Scientist: The target is an ArsR-type helix-turn-helix domain protein from Loktanella, and the binder is a nanobody.

Target sequence: MIMDENALAAAATVLHEMGGTVRLSVLCALRGGPRTVSQLQGAVDVPQALVSNHLRRLRAAGLVRSDRSPDDARIIFYSIADDRIHRVLDALSL

Starting nanobody: QVQLQESGGGLVQAGGSLRLSCAASGTISSNNLMGWYRQAPGKEREFVAAISDDGYTHYADSVKGRFTISRDNAKNTVYLQMNSLKPEDTAVYYCAVMTESDYTGRSTTYWGQGTQVTVSS

Computed backbone of the complex, before any changes:
């Protein structure tokens, strides 16, 4: 029986995007709740542009979402958007 | 290994323009950023601009609207068009390539030797 090629491609994309150590570190930091880019920079100790670019990739893959603060629209919070991320991190003892 | 060669720096009067180029040699993985940092005397190196391999741009607030970053993927070359230059832009400008290992997923940053930009009043 042939597995669903679309489901395999979607899963492979998730695993590929999680495979970068910076992106994995960002996801770990987001388990504690929504974070701004500044808060993530402090947690993962990499340059601003790199964090921002990794967040863009994670958002495009559906793994994180961004929301503007209701109190100040200039502030953007990032959070985990795919519940499977928590289970994968748990399986990896992270 | 990736090696970087900057060019295009120099002396220019305030309000003028310069265009920096940086050619990368060697193999660069996909999902990379190419960009520019700068360092003024006595200050820490600071981010200026970066562009991803699929064309997404990032700018420091201090340069937005004045600087434009672009790249030519076929030549592995990144460009920084600097307009409306101010004396505060005086610095050594360093090309940077930020890559990710295909095998380990770890990030690596390669740096150029730097090119001096001096903006006189």
């Amino acid at each position: 029986m042939i597995m669903d090629e679309n489901a395999l491609a979607a899963a492979a994309t998730v695993l590929h995007e999680m495979g970068g150590t910076v992106r994995l570190s960002v996801l770990c930091a987001l388990r504690g709740g929504p974070r701004t880019v500044s808060q993530l920079q402090g947690a993962v100790d990499v340059p601003q542009a790199l964090v921002s670019n990794h967040l863009r990739r994670l958002r495009a893959a559906g793994l994180v979402r961004s929301d503007r603060s209701p109190d100040d629209a200039r502030i953007i919070f990032y959070s985990i958007a795919d519940d499977r991320i928590h289970r994968v991190l748990d399986a990896l003892s992270l | 290994q990736v090696q970087l060669q900057e060019s295009g720096g120099g002396l220019v009067q305030a309000g003028g323009s310069l265009r920096l180029s940086c050619a990368a040699s060697g193999t660069i993985s996909s999902n990379n950023l190419m960009g520019w940092y700068r360092q003024a005397p006595g200050k820490e190196r600071e981010f200026v601009a970066a562009i991803s391999d699929d064309g997404y741009t990032h700018y420091a607030d201090s340069v937005k609207g004045r600087f434009t970053i672009s790249r030519d993927n076929a030549k592995n070359t990144v460009y920084l068009q600097m307009n409306s230059l101010k004396p505060e832009d005086t610095a050594v400008y360093y090309c940077a390539v930020m890559t990710e290992s295909d095998y380990t997923g770890r990030s690596t940053t390669y740096w150029g030797q730097g090119t001096q930009v001096t903006v006189s009043s």

Where is the site?

Colleague: On a mostly helical surface formed by target G19 to R23 and much of V46 to R57. Nanobody numbering is sequential along the chain, not an antibody scheme. All structures and binding outcomes here are computational predictions, and none has been measured.

Scientist: How does the candidate with D54->W in CDR2 fare?

Colleague: It ranks lower than the start. Binder D54 forms a salt bridge with target R56, while the tryptophan version has no reliable pose. Losing that charge pairing is a likely cause.

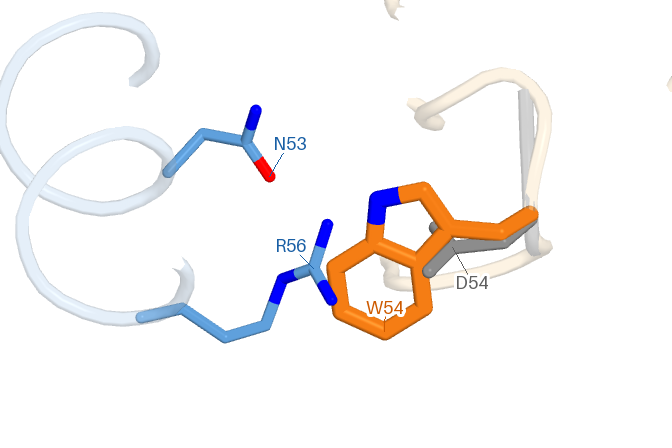
D54->W overlaid on the earlier pose near target N53 and R56, with the old side chain gray, the new one orange and target residues blue. Dashes in these pictures mark polar contacts in a single prediction; the discussion ignores those that don't recur across predictions.

Scientist: And S107->G, in CDR3?

Colleague: The modelled interface deteriorates. The serine only grazes target T21, V22 and H54, yet with glycine the placement becomes uncertain. Those light contacts hardly explain it, though added loop flexibility might.

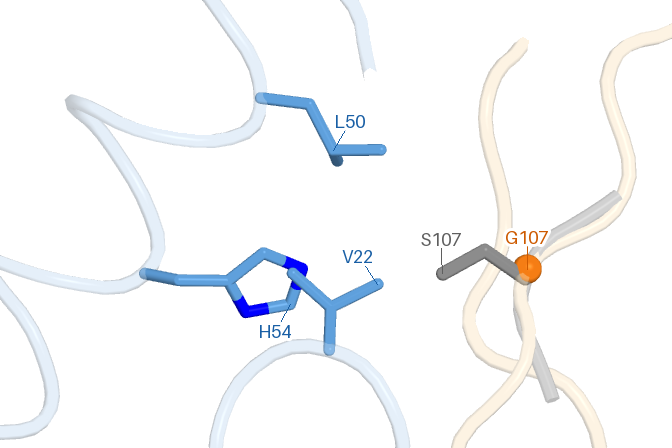
S107->G overlaid on the earlier pose near target V22, L50 and H54.

Scientist: What about N31->F, S52->W and E100->W together, one in each CDR?

Colleague: Predicted affinity is lower, with no dependable pose. Originally, binder N31 rests against target R57, binder S52 brushes target N53 and R56, and binder E100 forms salt bridges with R23 and R57. Added bulk or lost charge could be responsible, but the mutations can't be separated here.

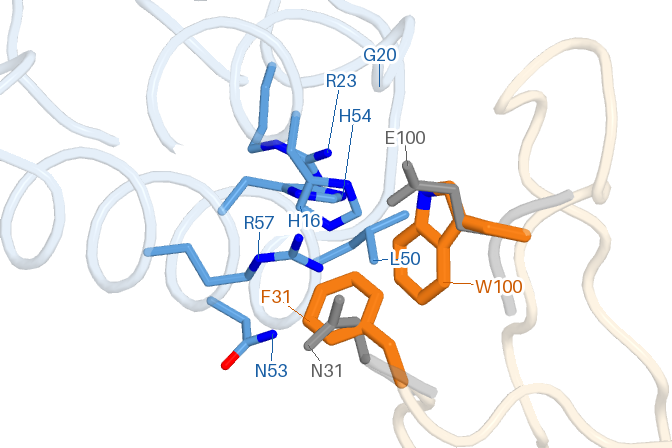
E100->W and N31->F overlaid on the earlier pose near target R23, H54 and R57.

Scientist: What does S107->R do?

Colleague: It ranks lower. The serine's faint contacts give way to an uncertain pose. A long, positive side chain may be a poor match near target V22, which is nonpolar.

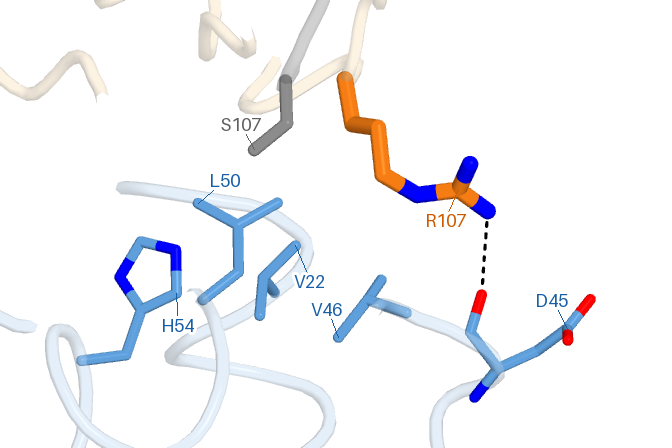
S107->R with target V22, D45, V46, L50 and H54.

Scientist: And Y56->Q, in CDR2?

Colleague: Predicted affinity drops. The binder's tyrosine lies against target R56, and with glutamine no pose is trustworthy. Perhaps this arrangement relies on the broad ring, which can stack with arginine.

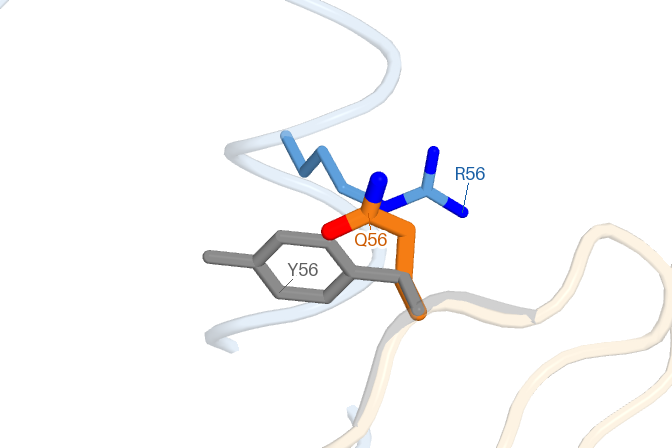
Y56->Q overlaid on the earlier pose beside target R56.

Scientist: How about N31->F alone?

Colleague: The ranking is essentially unchanged. Phenylalanine keeps the contact with target R57 and also reaches H54, without a clear benefit, so the start remains the best design so far. This suggests the earlier triple's decline involves S52->W or E100->W.

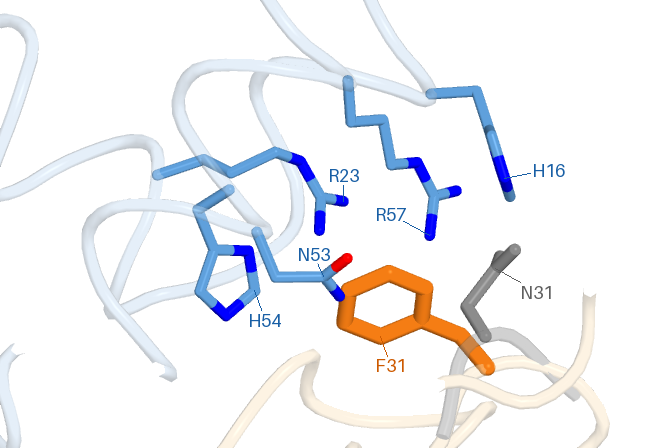
N31->F with target N53, H54 and R57.

Scientist: Then N31->E, L33->T and Y56->E together?

Colleague: That candidate ranks lower. In the start, binder N31 touches target R57, L33 in CDR1 sits against target L50 and N53, and Y56 meets R56. The new version has no convincing pose. Acids near arginines sound attractive, but lost hydrophobic surface may outweigh that, and no single mutation can be blamed.

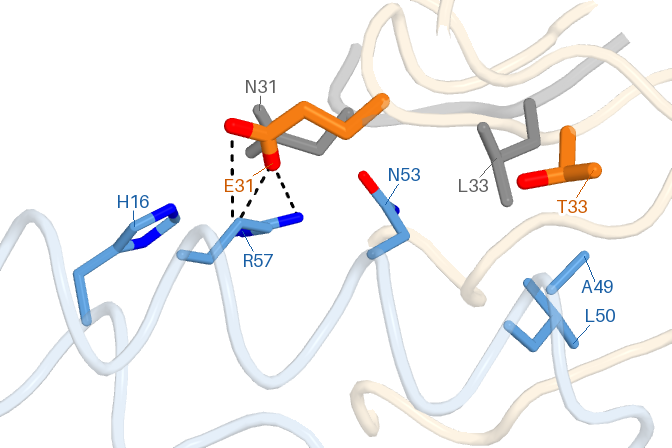
N31->E and L33->T with target A49, L50, N53 and R57.

Scientist: What happens with M98->F in CDR3?

Colleague: The modelled interface improves. Methionine scarcely reaches target L50, whereas phenylalanine presses against it, and binder S52 gains a hydrogen bond to target R56. A rigid, nonpolar ring plausibly covers the leucine better. This becomes the best design so far.

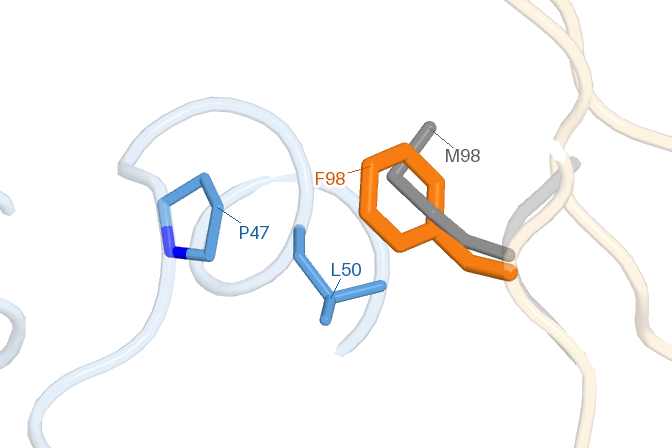
M98->F with target P47 and L50.

Scientist: On that background, Y56->L?

Colleague: It ranks lower, so tyrosine stays. The ring's contact with target R56 goes, and the binder can't be placed with confidence. As with glutamine, a smaller side chain seems not to support this arrangement.

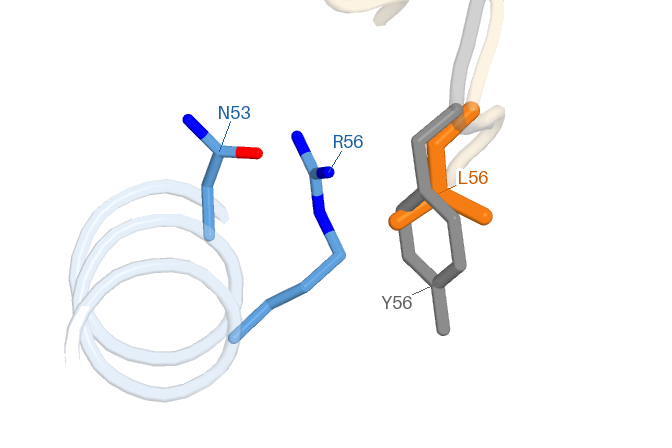
Y56->L with target N53 and R56.

Scientist: And Y56->L combined with T57->I and H58->E, all in CDR2?

Colleague: Predicted affinity is higher, and all three are carried forward. The pose shifts. Where the tyrosine met target R56, binder L56 lies against target S52, N53 and R56. Binder H58 touched target A49, S52 and N53; E58 instead contacts Q48 and hydrogen-bonds to the backbone of Q48 and A49. Binder position 57 has no steady contact before or after.

Scientist: Why would leucine suit it now?

Colleague: Probably because its surroundings have moved. Binder N31 also trades its contact with target R57 for hydrogen bonds to N53 and H54, while binder L33 leaves target N53 and framework F47 leaves target A49. Glutamate's backbone bonds may anchor the new pose, since exposed backbone amides near a helix's start suit a carboxylate, but the gain belongs to the combination.

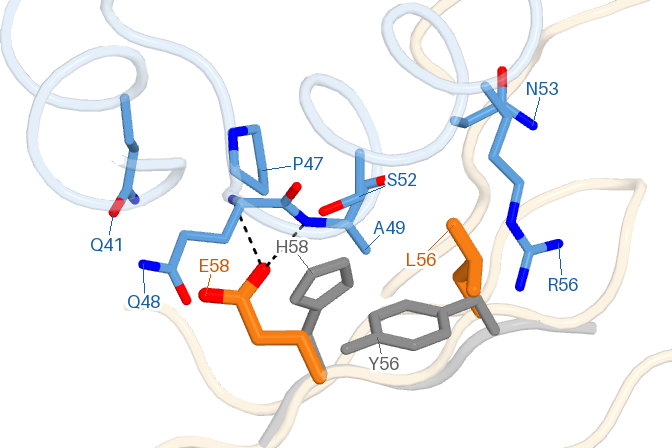
H58->E and Y56->L, with the old binder overlaid on the new pose, near target Q48, A49, S52, N53 and R56.

Scientist: What comes of S107->I?

Colleague: It ranks far higher and becomes the best design so far. In the shifted pose, serine hydrogen-bonds to target T21. Isoleucine gives that up and nestles against target V22, V46 and L50, while binder N31 regains contact with R57. Covering this hydrophobic patch is the likely gain, something glycine and arginine, tried in the earlier pose, are ill suited to do.

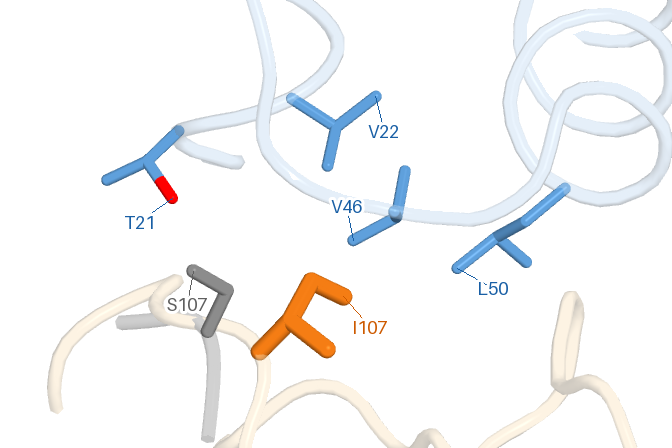
S107->I with target T21, V22, V46 and L50.

Scientist: And the binder's S52->D?

Colleague: Predicted affinity is far lower. Serine fits against target N53, and aspartate leaves the pose unresolved. It may crowd that spot or repel the binder's neighbouring D53 and D54.

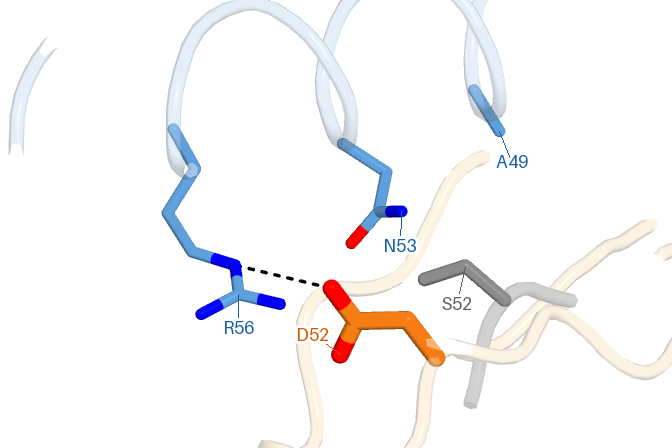
S52->D with target A49, N53 and R56.

Scientist: How does F98->Y compare?

Colleague: It ranks about level, so phenylalanine is kept. Both rings contact target P47 and L50, and tyrosine also reaches V46. The ring seems to do the work, with little added by the hydroxyl.

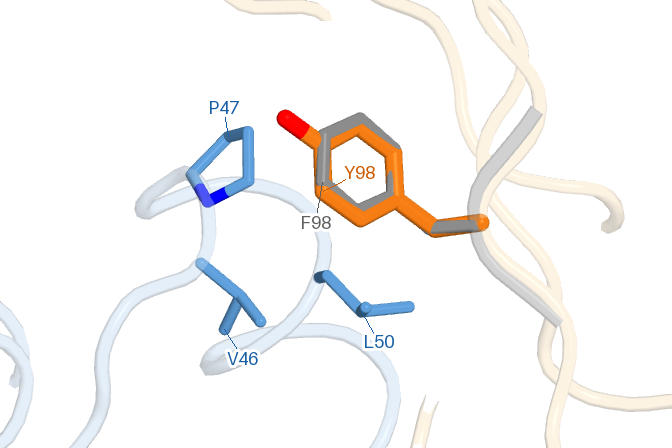
F98->Y with target V46, P47 and L50.

Scientist: What about reversing an earlier mutation, with L56->Y?

Colleague: The modelled interface deteriorates. Tyrosine keeps leucine's contacts with target S52, N53 and R56 and adds A49, but binder F98 loses L50. The larger ring may nudge the binder off that leucine. The preferred residue here apparently depends on the pose.

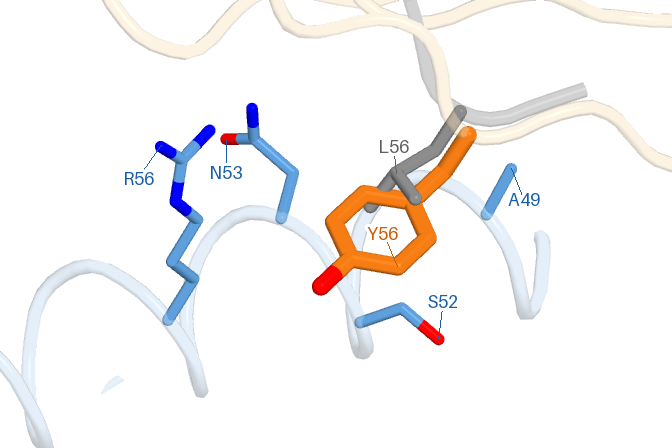
L56->Y with target A49, S52, N53 and R56.

Scientist: And N31->D?

Colleague: That ranks much lower, without a credible pose. By now binder N31 contacts and hydrogen-bonds to target N53, H54 and R57, reaching H54 through a backbone bond. Aspartate has nearly the same shape, but its side chain can't donate a hydrogen bond. This pose may need that donor, although the earlier one tolerated phenylalanine.

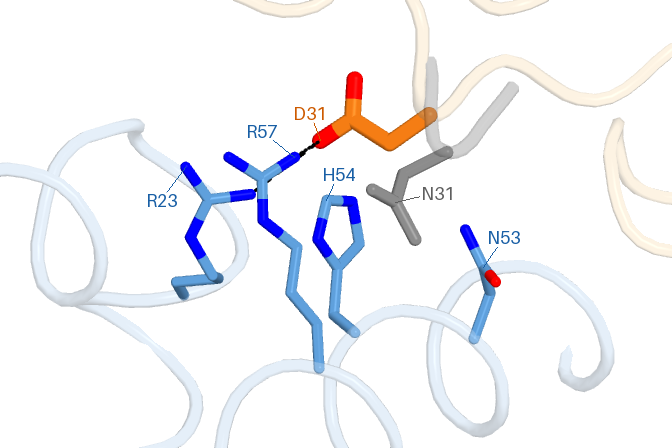
N31->D with target R23, N53, H54 and R57.

Scientist: What is the result of F98->G?

Colleague: Predicted affinity falls sharply. The ring covering target P47 and L50 is gone, and no firm pose emerges. Glycine probably leaves a gap and loosens CDR3.

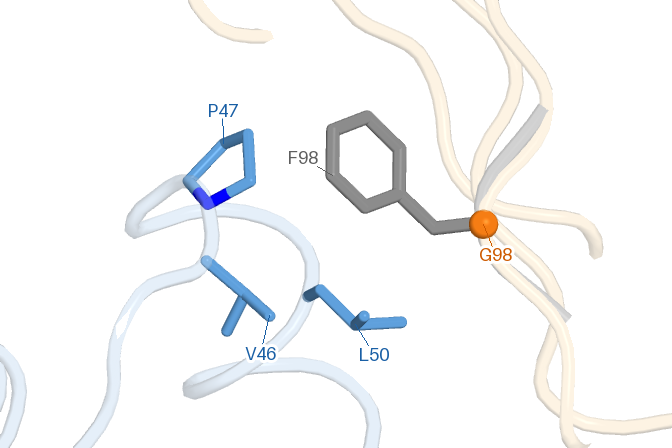
F98->G overlaid on the earlier pose near target V46, P47 and L50.

Scientist: L33->E?

Colleague: The modelled interface deteriorates greatly. Binder L33 sits against target P47, A49 and L50, while the glutamate version has no dependable placement. Burying a charge among those nonpolar residues is likely costly.

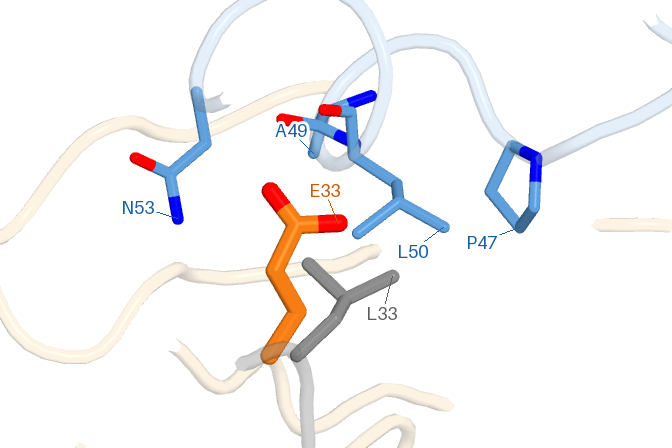
L33->E with target P47, A49, L50 and N53.

Scientist: How about E100->T?

Colleague: It ranks far lower. Binder E100 holds a salt bridge with target R23, and with threonine the pose is in doubt. A short, neutral side chain can't replace that pairing, which probably helps position CDR3.

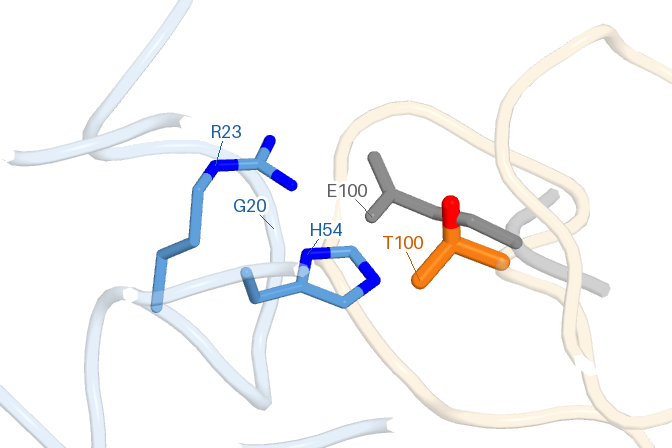
E100->T overlaid on the earlier pose near target G20, R23 and H54.

Scientist: And F98->I?

Colleague: Predicted affinity is lower. Isoleucine still touches target P47 and L50, but binder I107 loses its contact with L50. Being hydrophobic seems insufficient here; the ring's shape may help both binder residues fit around that leucine.

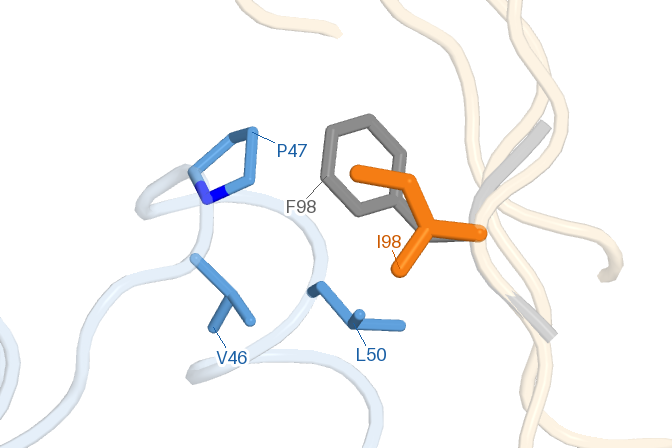
F98->I with target V46, P47 and L50.

Scientist: Which design is best overall?

Colleague: The one carrying Y56->L, T57->I, H58->E, M98->F and S107->I. It ranks far above the start, and its interface is predicted with confidence.

Final nanobody: QVQLQESGGGLVQAGGSLRLSCAASGTISSNNLMGWYRQAPGKEREFVAAISDDGLIEYADSVKGRFTISRDNAKNTVYLQMNSLKPEDTAVYYCAVFTESDYTGRITTYWGQGTQVTVSS

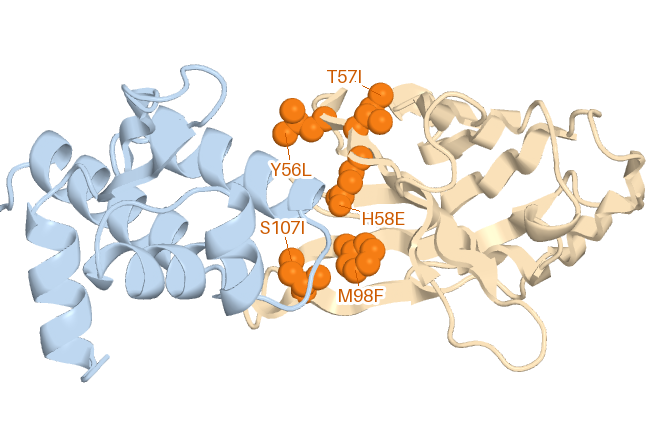
The final complex, with the target pale blue, the binder pale orange and side chains differing from the start as orange spheres.

Scientist: So what does this target want from a binder?

Colleague: The predictions favor hydrophobic cover over target V22, V46, P47, A49 and L50. The binder supplies it with leucine at 33, an aromatic ring at 98 and isoleucine at 107.

Around that patch, they favor specific polar partners: binder E100 for target R23, binder D54 for target R56, and binder N31 for target N53, H54 and R57. Binder L56 is preferred in the pose where E58 meets the backbone of target Q48 and A49. Binder G105 also hydrogen-bonds to target T21 through its backbone, though no candidate varies it.

They disfavor removing either salt bridge, placing charge against the hydrophobic patch, or putting glycine at binder 98 or 107. Extra acids aren't automatically helpful either: despite the target's nearby arginines, aspartate at binder 31 or 52 sharply lowers predicted affinity.